Nanobody variants against endoribonuclease Nob1

The target was endoribonuclease Nob1 from Thermoplasmatales.

Target sequence: MFVIDTSAILSRRISIADDNYIFTPGVISEIKKGKLKIILDSVPLNIKMPGIDSINAVIKAANETGDLHVLSNVDIEVIAMAYEIHGIIISDDYAIQNVARHMHIKYEGADLKTIDKKLKWRYRCTGCRRVYNDYIETCPVCGHKTKRFTYK

Starting nanobody, numbered sequentially along the chain: QVQLQESGGGLVQPGGSLRLSCAASGFTISSYPMSWVRQAPGEGREWVSSIIAGDGSAYYDDSVKGRFTIARDNVKNTLYLLMDSLKSDDTAVYYCVTVLRRGSSRGREEVWGQGTQVTVSS

Predicted structure:
């Protein structure tokens, strides 16, 4: 499960409707207008609130790292949610990453190149659905184009 | 009782057309933003299209723009997705969805139907 910060949503590098992404209430509230707001207002989402014990653990960890004063309440909420569910944080914020490292929480950058390298990509023919491990634009068996997909 | 019920899916050849319907009961669809999402086997859910309350401005994912049209009939309280120039990539279960009570947690009321299968096969 991935816990998504606001910057990752704004980059539009994730499928918002995907069940593998968890959003906290604070992150959702930071999206106030535009096409993305319309989607968030009309699409079922996996929204979860961390418990007070998890929030307190993050506050303690952030104080120990010296990052507490640069983290917003929304940032603390994201780290706490990942702590509680043993999830992976998606964020480019160094303070979030530093606290996550201190708490032994896995994290990944929201950068497209980093995400692409981390995800295991394969390619599926859109016609016959054959799977190829290396990029190939056109299926050599049926002639249809391939589509990139990820698996864990 | 609030309910969304999709229909109109089926098997179609590439280049073909389908019209999906989503009958709504228990609420007025023109008062809420409405969306279509889809999910292919072994893939995550993908947003397809939305229509806003009020003026009915429509928004589309880039992969379907120019081929799909979202529409609603306020008299029949029904949402539609008109799909043209269908490709194998469009094969998925299609869901009609909305959020009736916006909130960031307990106050959020989300509605979706059972889905309708669209299969594009050569």
């Amino acid at each position: 499960m991935f816990v998504i910060d606001t910057s990752a949503i704004l980059s539009r590098r994730i499928s918002i409707a995907d069940d593998n992404y968890i959003f906290t209430p604070g992150v959702i509230s930071e999206i106030k207008k535009g096409k993305l707001k319309i989607i968030l207002d009309s699409v079922p989402l996996n929204i979860k609130m961390p418990g007070i014990d998890s929030i307190n653990a993050v506050i303690k960890a952030a104080n120990e790292t010296g990052d507490l004063h640069v983290l917003s309440n929304v940032d603390i909420e994201v780290i706490a949610m990942a702590y509680e569910i043993h999830g992976i944080i998606i964020s480019d914020d160094y303070a979030i990453q530093n606290v996550a490292r201190h708490m032994h929480i896995k994290y990944e950058g929201a950068d497209l190149k980093t995400i692409d390298k981390k995800l295991k990509w394969r390619y599926r023919c859109t016609g016959c659905r054959r799977v190829y491990n290396d990029y190939i634009e056109t299926c050599p068996v049926c002639g249809h184009k391939t589509k990139r997909f990820t698996y864990k | 009782q609030v309910q969304l019920q999709e229909s109109g899916g089926g098997l179609v050849q590439p280049g073909g057309s389908l019209r999906l319907s989503c009958a709504a009961s228990g609420f007025t669809i023109s008062s809420y933003p409405m969306s279509w999402v889809r999910q292919a086997p072994g893939e995550g859910r993908e947003w397809v299209s939305s229509i806003i309350a009020g003026d009915g401005s429509a928004y589309y994912d880039d992969s379907v723009k120019g081929r799909f049209t979202i529409a609603r009939d306020n008299v029949k309280n029904t949402l539609y997705l008109l799909m043209d120039s269908l490709k194998s990539d469009d094969t998925a279960v299609y869901y009609c969805v909305t959020v009736l009570r916006r909130g960031s947690s307990r106050g959020r009321e989300e509605v979706w139907g059972q889905g309708t299968q669209v299969t594009v096969s050569s």

All structures and outcomes here came from computational prediction, with nothing measured in an experiment.

The first variant put phenylalanine in place of the binder's Tyr59 in CDR2 and serine in place of Arg102 in CDR3. Tyr59 lay against target Lys35 and Ile38, and Arg102 formed a salt bridge with target Asp41. Predicted binding was essentially unchanged, so the starting design stayed. Phe59 kept the same neighbours while Ser102 hardly reached the aspartate, suggesting that neither the hydroxyl nor this salt bridge was essential.

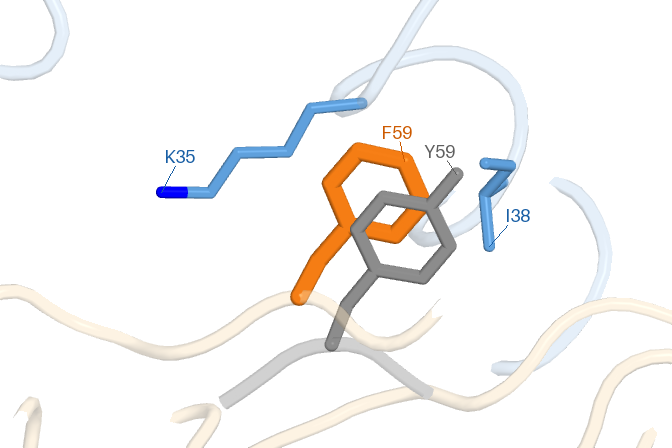
Phenylalanine (orange) in place of Tyr59 (gray), with target Lys35 and Ile38 (blue). Throughout, dashed lines are the polar contacts of just the one model drawn; a bond that most other predictions lack is treated as absent in the text.

Next came two CDR3 mutations, phenylalanine in place of Val97 and tyrosine in place of Ser104. Val97 rested on target Pro44, and Ser104 had no consistent partner. The pair made little difference to predicted binding and was dropped. Phe97 spread across target Ser42, Val43 and Pro44, while Tyr104 met target Ile28 and Ile47 and hydrogen-bonded to Lys37 and Asp41. The contacts did not explain why this broader footprint brought no gain.

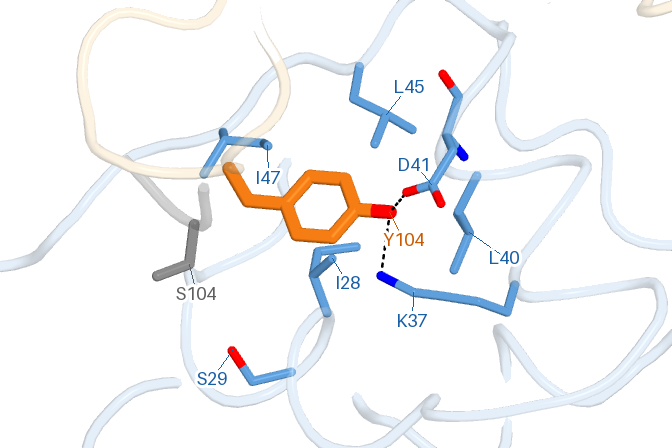
Tyrosine in place of Ser104, with target residues including Ile28, Lys37, Asp41 and Ile47.

Phenylalanine in place of Ser35 in CDR1 was paired with lysine in place of Arg108 in CDR3. Ser35 hydrogen-bonded to target Ser42, and Arg108 bonded to the backbone of target Leu40 and Val43 while touching Ile47. The variant was predicted to diminish binding sharply, and it could not be reliably placed on the target. A phenyl ring may have crowded the serine's site, or lysine may have failed to bridge backbone carbonyls as arginine can.

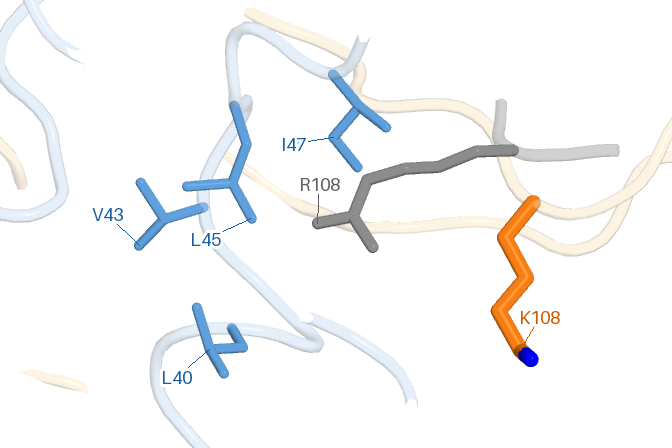
Lysine in place of Arg108, overlaid on the earlier pose, with target Leu40, Val43, Leu45 and Ile47.

Another variant carried serine in place of Pro33 in CDR1 and leucine in place of Tyr59. The proline sat against target Ser42, and the tyrosine against Lys35 and Ile38 in the same helical region. Together the mutations were predicted to boost binding, and this became the best design so far. Ser33 only grazed target Ile38 and Ser42, and Leu59 kept the tyrosine's partners. Elsewhere, binder Ser35 settled against target Ser42, and binder Ser104 reached target Ile28 and Ser29. Removing the rigid proline may have eased the fit, although this variant alone could not separate the two mutations.

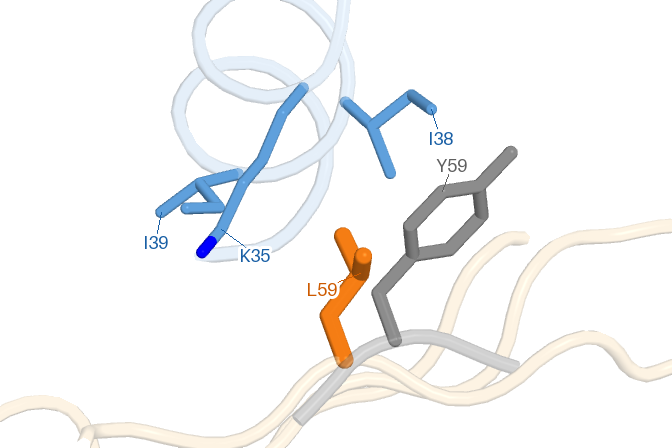
Leucine in place of Tyr59, with target Lys35, Ile38 and Ile39.

On that background, leucine was tried in place of Ile52, a CDR2 residue touching target Ile38. Predicted binding held level, and isoleucine stayed. Leu52 touched the same residue, so the contact seemed indifferent to where the side chain branched.

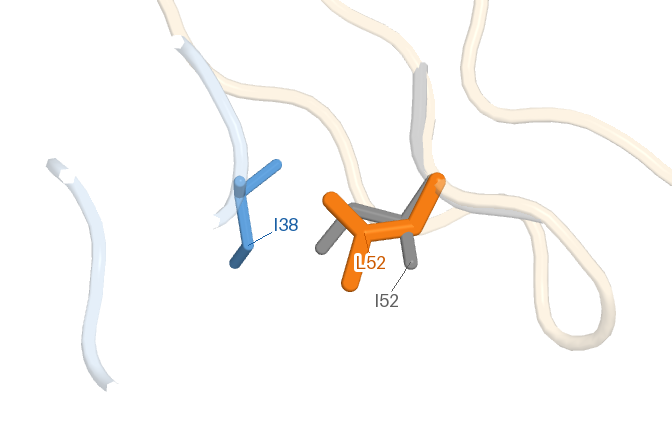
Leucine in place of Ile52, with target Ile38.

Threonine in place of Ser33 came with leucine in place of Arg108. Ser33 brushed target Ile38 and Ser42, whereas Arg108 hydrogen-bonded to the backbone of target Leu40 and Val43 and lay along Leu45 and Ile47. Predicted binding was greatly diminished, and no trustworthy complex emerged. A leucine side chain cannot donate those hydrogen bonds, and both variants lacking Arg108 had fared badly. That pointed toward the arginine, though the extra bulk of Thr33 could also have contributed.

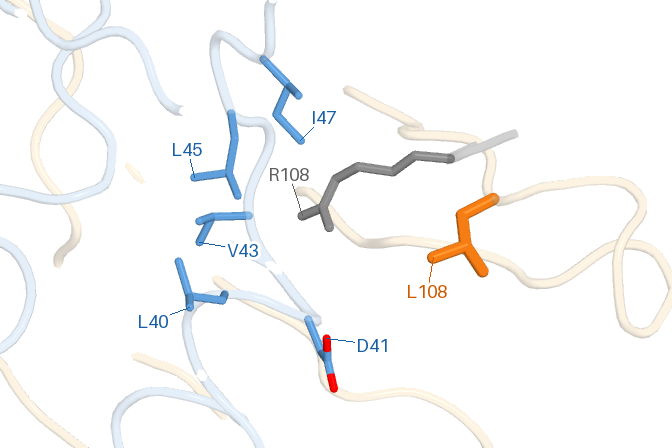
Leucine in place of Arg108, overlaid on the earlier pose, with target Leu40, Asp41, Val43, Leu45 and Ile47.

In CDR3, serine in place of Thr98 was combined with isoleucine in place of Val99. Thr98 made only glancing contact with target Ser42, while Val99 nestled against target Asp41, Ser42 and Val43. These mutations were predicted to diminish binding by a wide margin. Ser98 had no lasting contact and Ile99 kept the valine's partners, but the binder shifted, and its Ser35 no longer packed against target Ser42. The added carbon at 99 may have pushed the surfaces out of register, or Thr98 may have supported the loop.

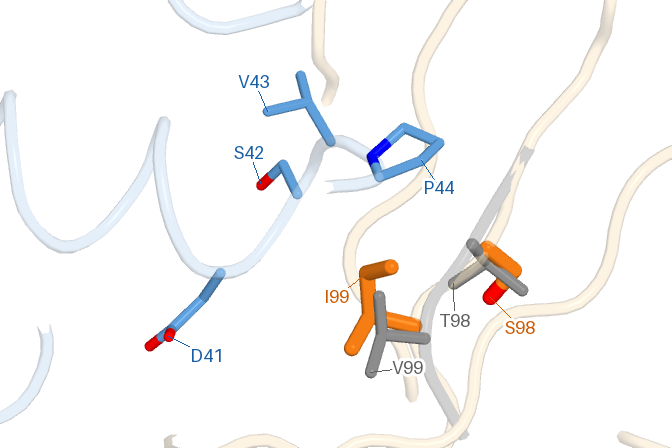
Isoleucine in place of Val99 and serine in place of Thr98, with target Asp41 through Pro44.

Tyrosine was then put in place of both Ser33 and Ser104. The former lightly touched target Ile38 and Ser42, and the latter met target Pro25 and Ile28 and hydrogen-bonded to Ser29. The prediction was for severely diminished binding, with no dependable placement of the binder. Since Tyr104 had been tolerated earlier, albeit on another background, crowding by a large ring at 33 seemed the likelier cause.

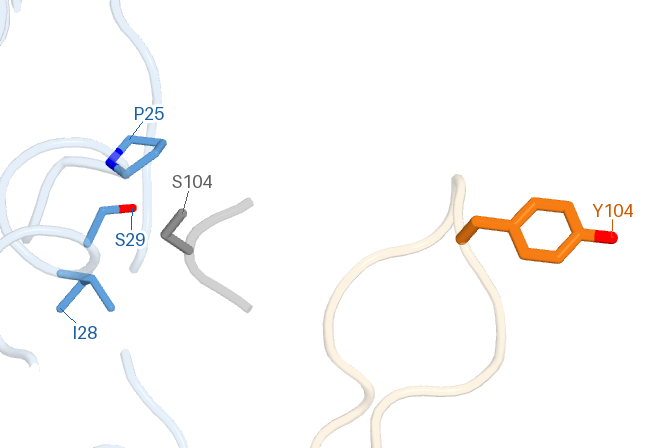
Tyrosine in place of Ser104, overlaid on the earlier pose, with target Pro25, Ile28 and Ser29.

The next variant returned tyrosine in place of Leu59, which touched target Lys35 and Ile38. This left predicted binding about where it was, and leucine was retained. Tyr59 contacted only target Ile38. The neutral reversal suggested that the earlier paired gain owed more to serine in place of Pro33.

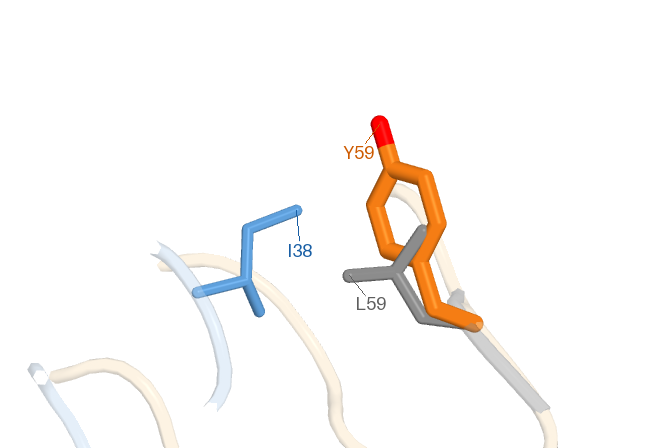
Tyrosine in place of Leu59, with target Ile38.

Aspartate was tried in place of Glu110, a CDR3 residue that leaned on target Pro44 and hydrogen-bonded to the backbone of target Leu45. The mutation was predicted to boost binding and joined Ser33 and Leu59 in the best design so far. Asp110 kept the proline contact without the hydrogen bond. Binder Val99 now also reached target Pro44 and binder Val37 met target Val43, while binder Arg102 lost its salt bridge. The shorter side chain perhaps allowed closer nonpolar packing that outweighed the lost polar contacts.

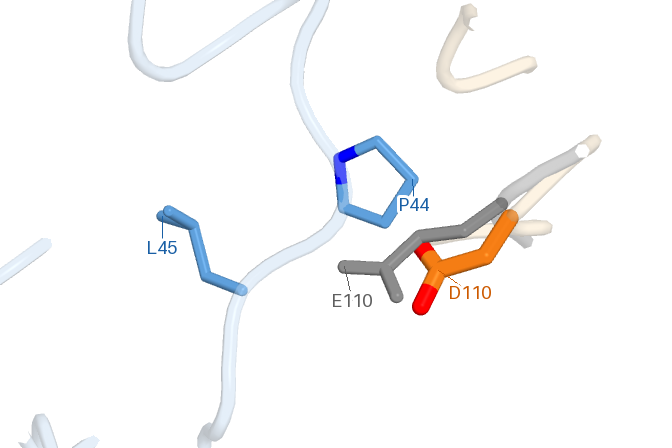
Aspartate in place of Glu110, with target Pro44 and Leu45.

Glycine in place of Ser33 was accompanied by aspartate in place of Ile52. The serine had skimmed target Ile38 and Ser42, and the isoleucine had rested on Ile38. A boost in binding was predicted, and both mutations were carried forward. Gly33 had just a faint contact with target Ser42, and Asp52 still lay against target Ile38. The contacts offered no clear explanation. Glycine fitted the apparent preference for little bulk at 33, but neither mutation was tested alone.

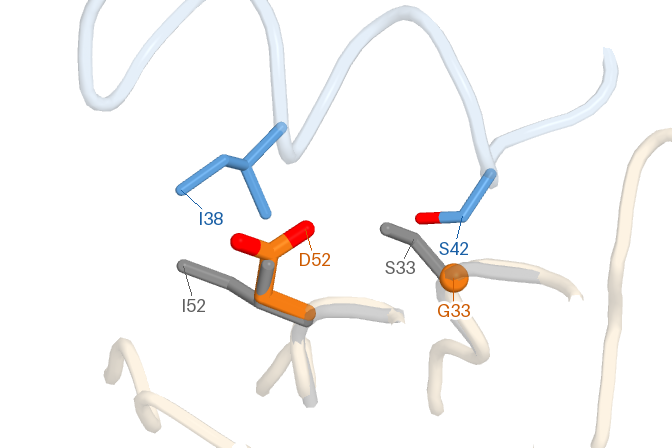
Aspartate in place of Ile52 and glycine in place of Ser33, with target Ile38 and Ser42.

Glutamine went in place of Val99, which by then touched target Asp41, Ser42, Val43 and Pro44. This single mutation was predicted to diminish binding steeply. Gln99 stayed against the aspartate and serine but lost target Val43 and Pro44. A long polar side chain was probably a poor substitute for compact valine on this nonpolar patch.

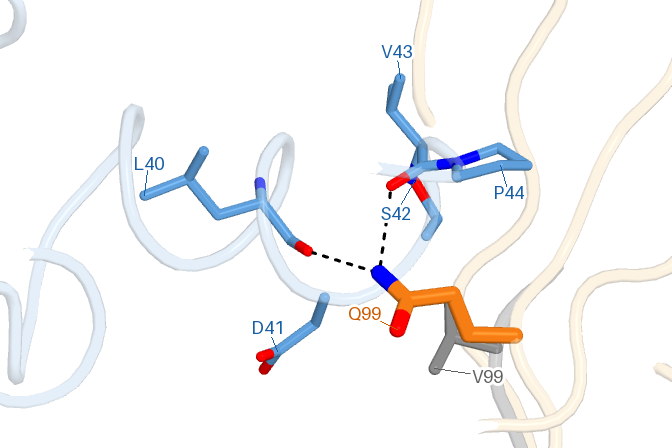
Glutamine in place of Val99, with target Leu40 through Pro44.

Methionine in place of Val111 altered a CDR3 residue that scarcely reached target Pro44. No appreciable change in binding was predicted, and valine was kept. Met111 was equally peripheral, which probably explained the tolerance.

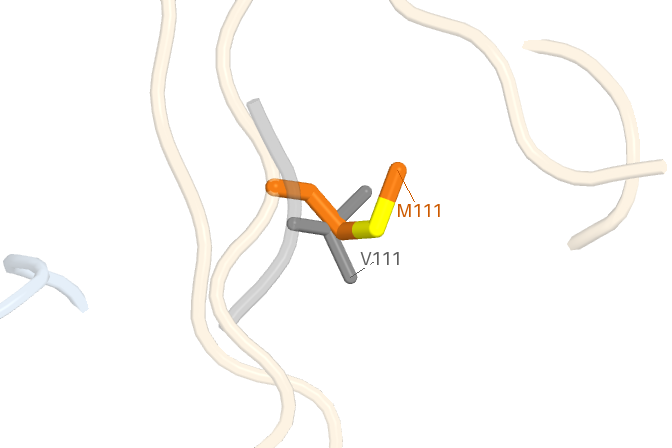
Methionine in place of Val111, with no target residue near enough to be drawn.

Threonine in place of Asp52 was tested with aspartate in place of Val97. The old residues contacted target Ile38 and Pro44, respectively. Relative to the best design so far, predicted binding was heavily diminished, and the binder's position became uncertain. Position 52 had accepted both nonpolar and charged residues, whereas 97 had held only valine and phenylalanine. Burying a charge beside the target's proline was therefore the more plausible cause, though it was not isolated.

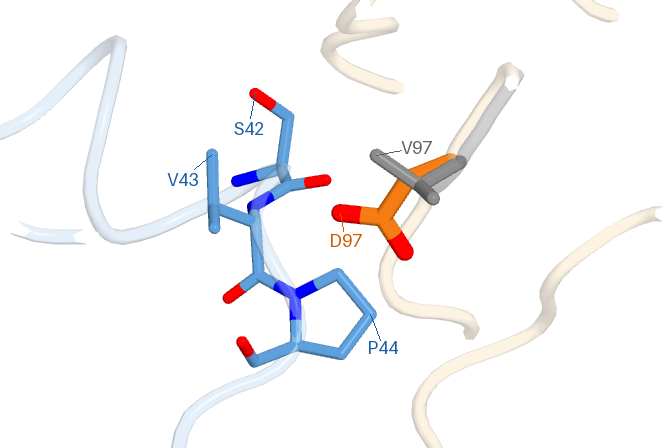
Aspartate in place of Val97, overlaid on the earlier pose, with target Ser42, Val43 and Pro44.

Threonine in place of Ser35 was combined with serine in place of Arg101 in CDR3. Ser35 touched and hydrogen-bonded to target Ser42, and Arg101 formed a salt bridge with target Asp41. The pair was predicted to diminish binding. Thr35 preserved the hydrogen bond and also met target Val43, while Ser101 made no stable contact. Losing the salt bridge may have mattered now that binder Arg102 no longer paired with that aspartate, although crowding at 35 remained possible.

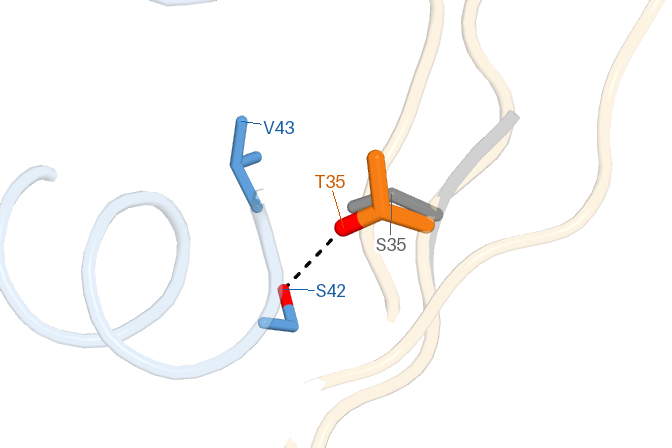
Threonine in place of Ser35, with target Ser42 and Val43.

The best design overall had glycine in place of Pro33, aspartate in place of Ile52, leucine in place of Tyr59 and aspartate in place of Glu110. Together these were predicted to boost binding greatly over the start, with a confidently modelled interface.

Final sequence: QVQLQESGGGLVQPGGSLRLSCAASGFTISSYGMSWVRQAPGEGREWVSSIDAGDGSALYDDSVKGRFTIARDNVKNTLYLLMDSLKSDDTAVYYCVTVLRRGSSRGREDVWGQGTQVTVSS

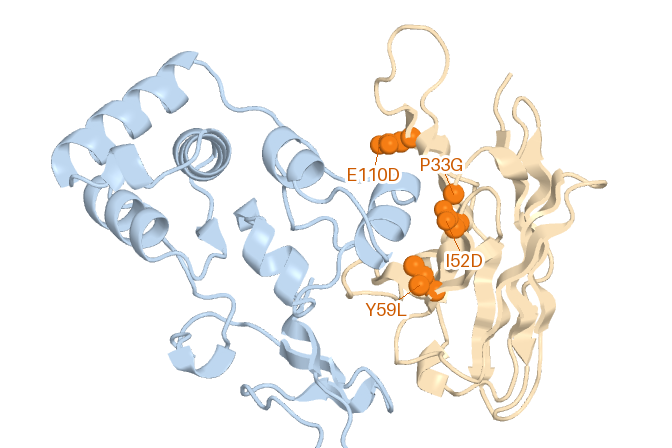
The final complex, with the target pale blue, the binder pale orange and side chains that differ from the start as orange spheres.

The predictions favored a binder that fitted closely along the target's helix and following loop, from Lys35 to Ile47. Binder Val97, Val99, Asp110 and Trp112 gathered around target Pro44, with an apparent preference for a nonpolar residue at 97, valine at 99 and the shorter acid at 110. The polar residues that seemed worth keeping, on evidence from paired mutations, were Arg108 for the target backbone at Leu40 and Val43, Ser35 for target Ser42, and Arg101 for target Asp41. Framework Arg45 and Trp47 added modelled contacts, as did salt bridges from binder Glu43, Glu46 and Asp61 to target Arg124, Arg129 and Lys147, but none of these positions was varied.

Glycine or serine was favored at binder position 33, while 52, 59 and 111 were permissive. The predictions argued against a longer side chain at 99 and, less directly, against bulk at 33 or 35, a charge at 97 and replacing Arg101 or Arg108. They appeared to reward a snug fit around target Ser42 and Pro44 more than simply adding contacts.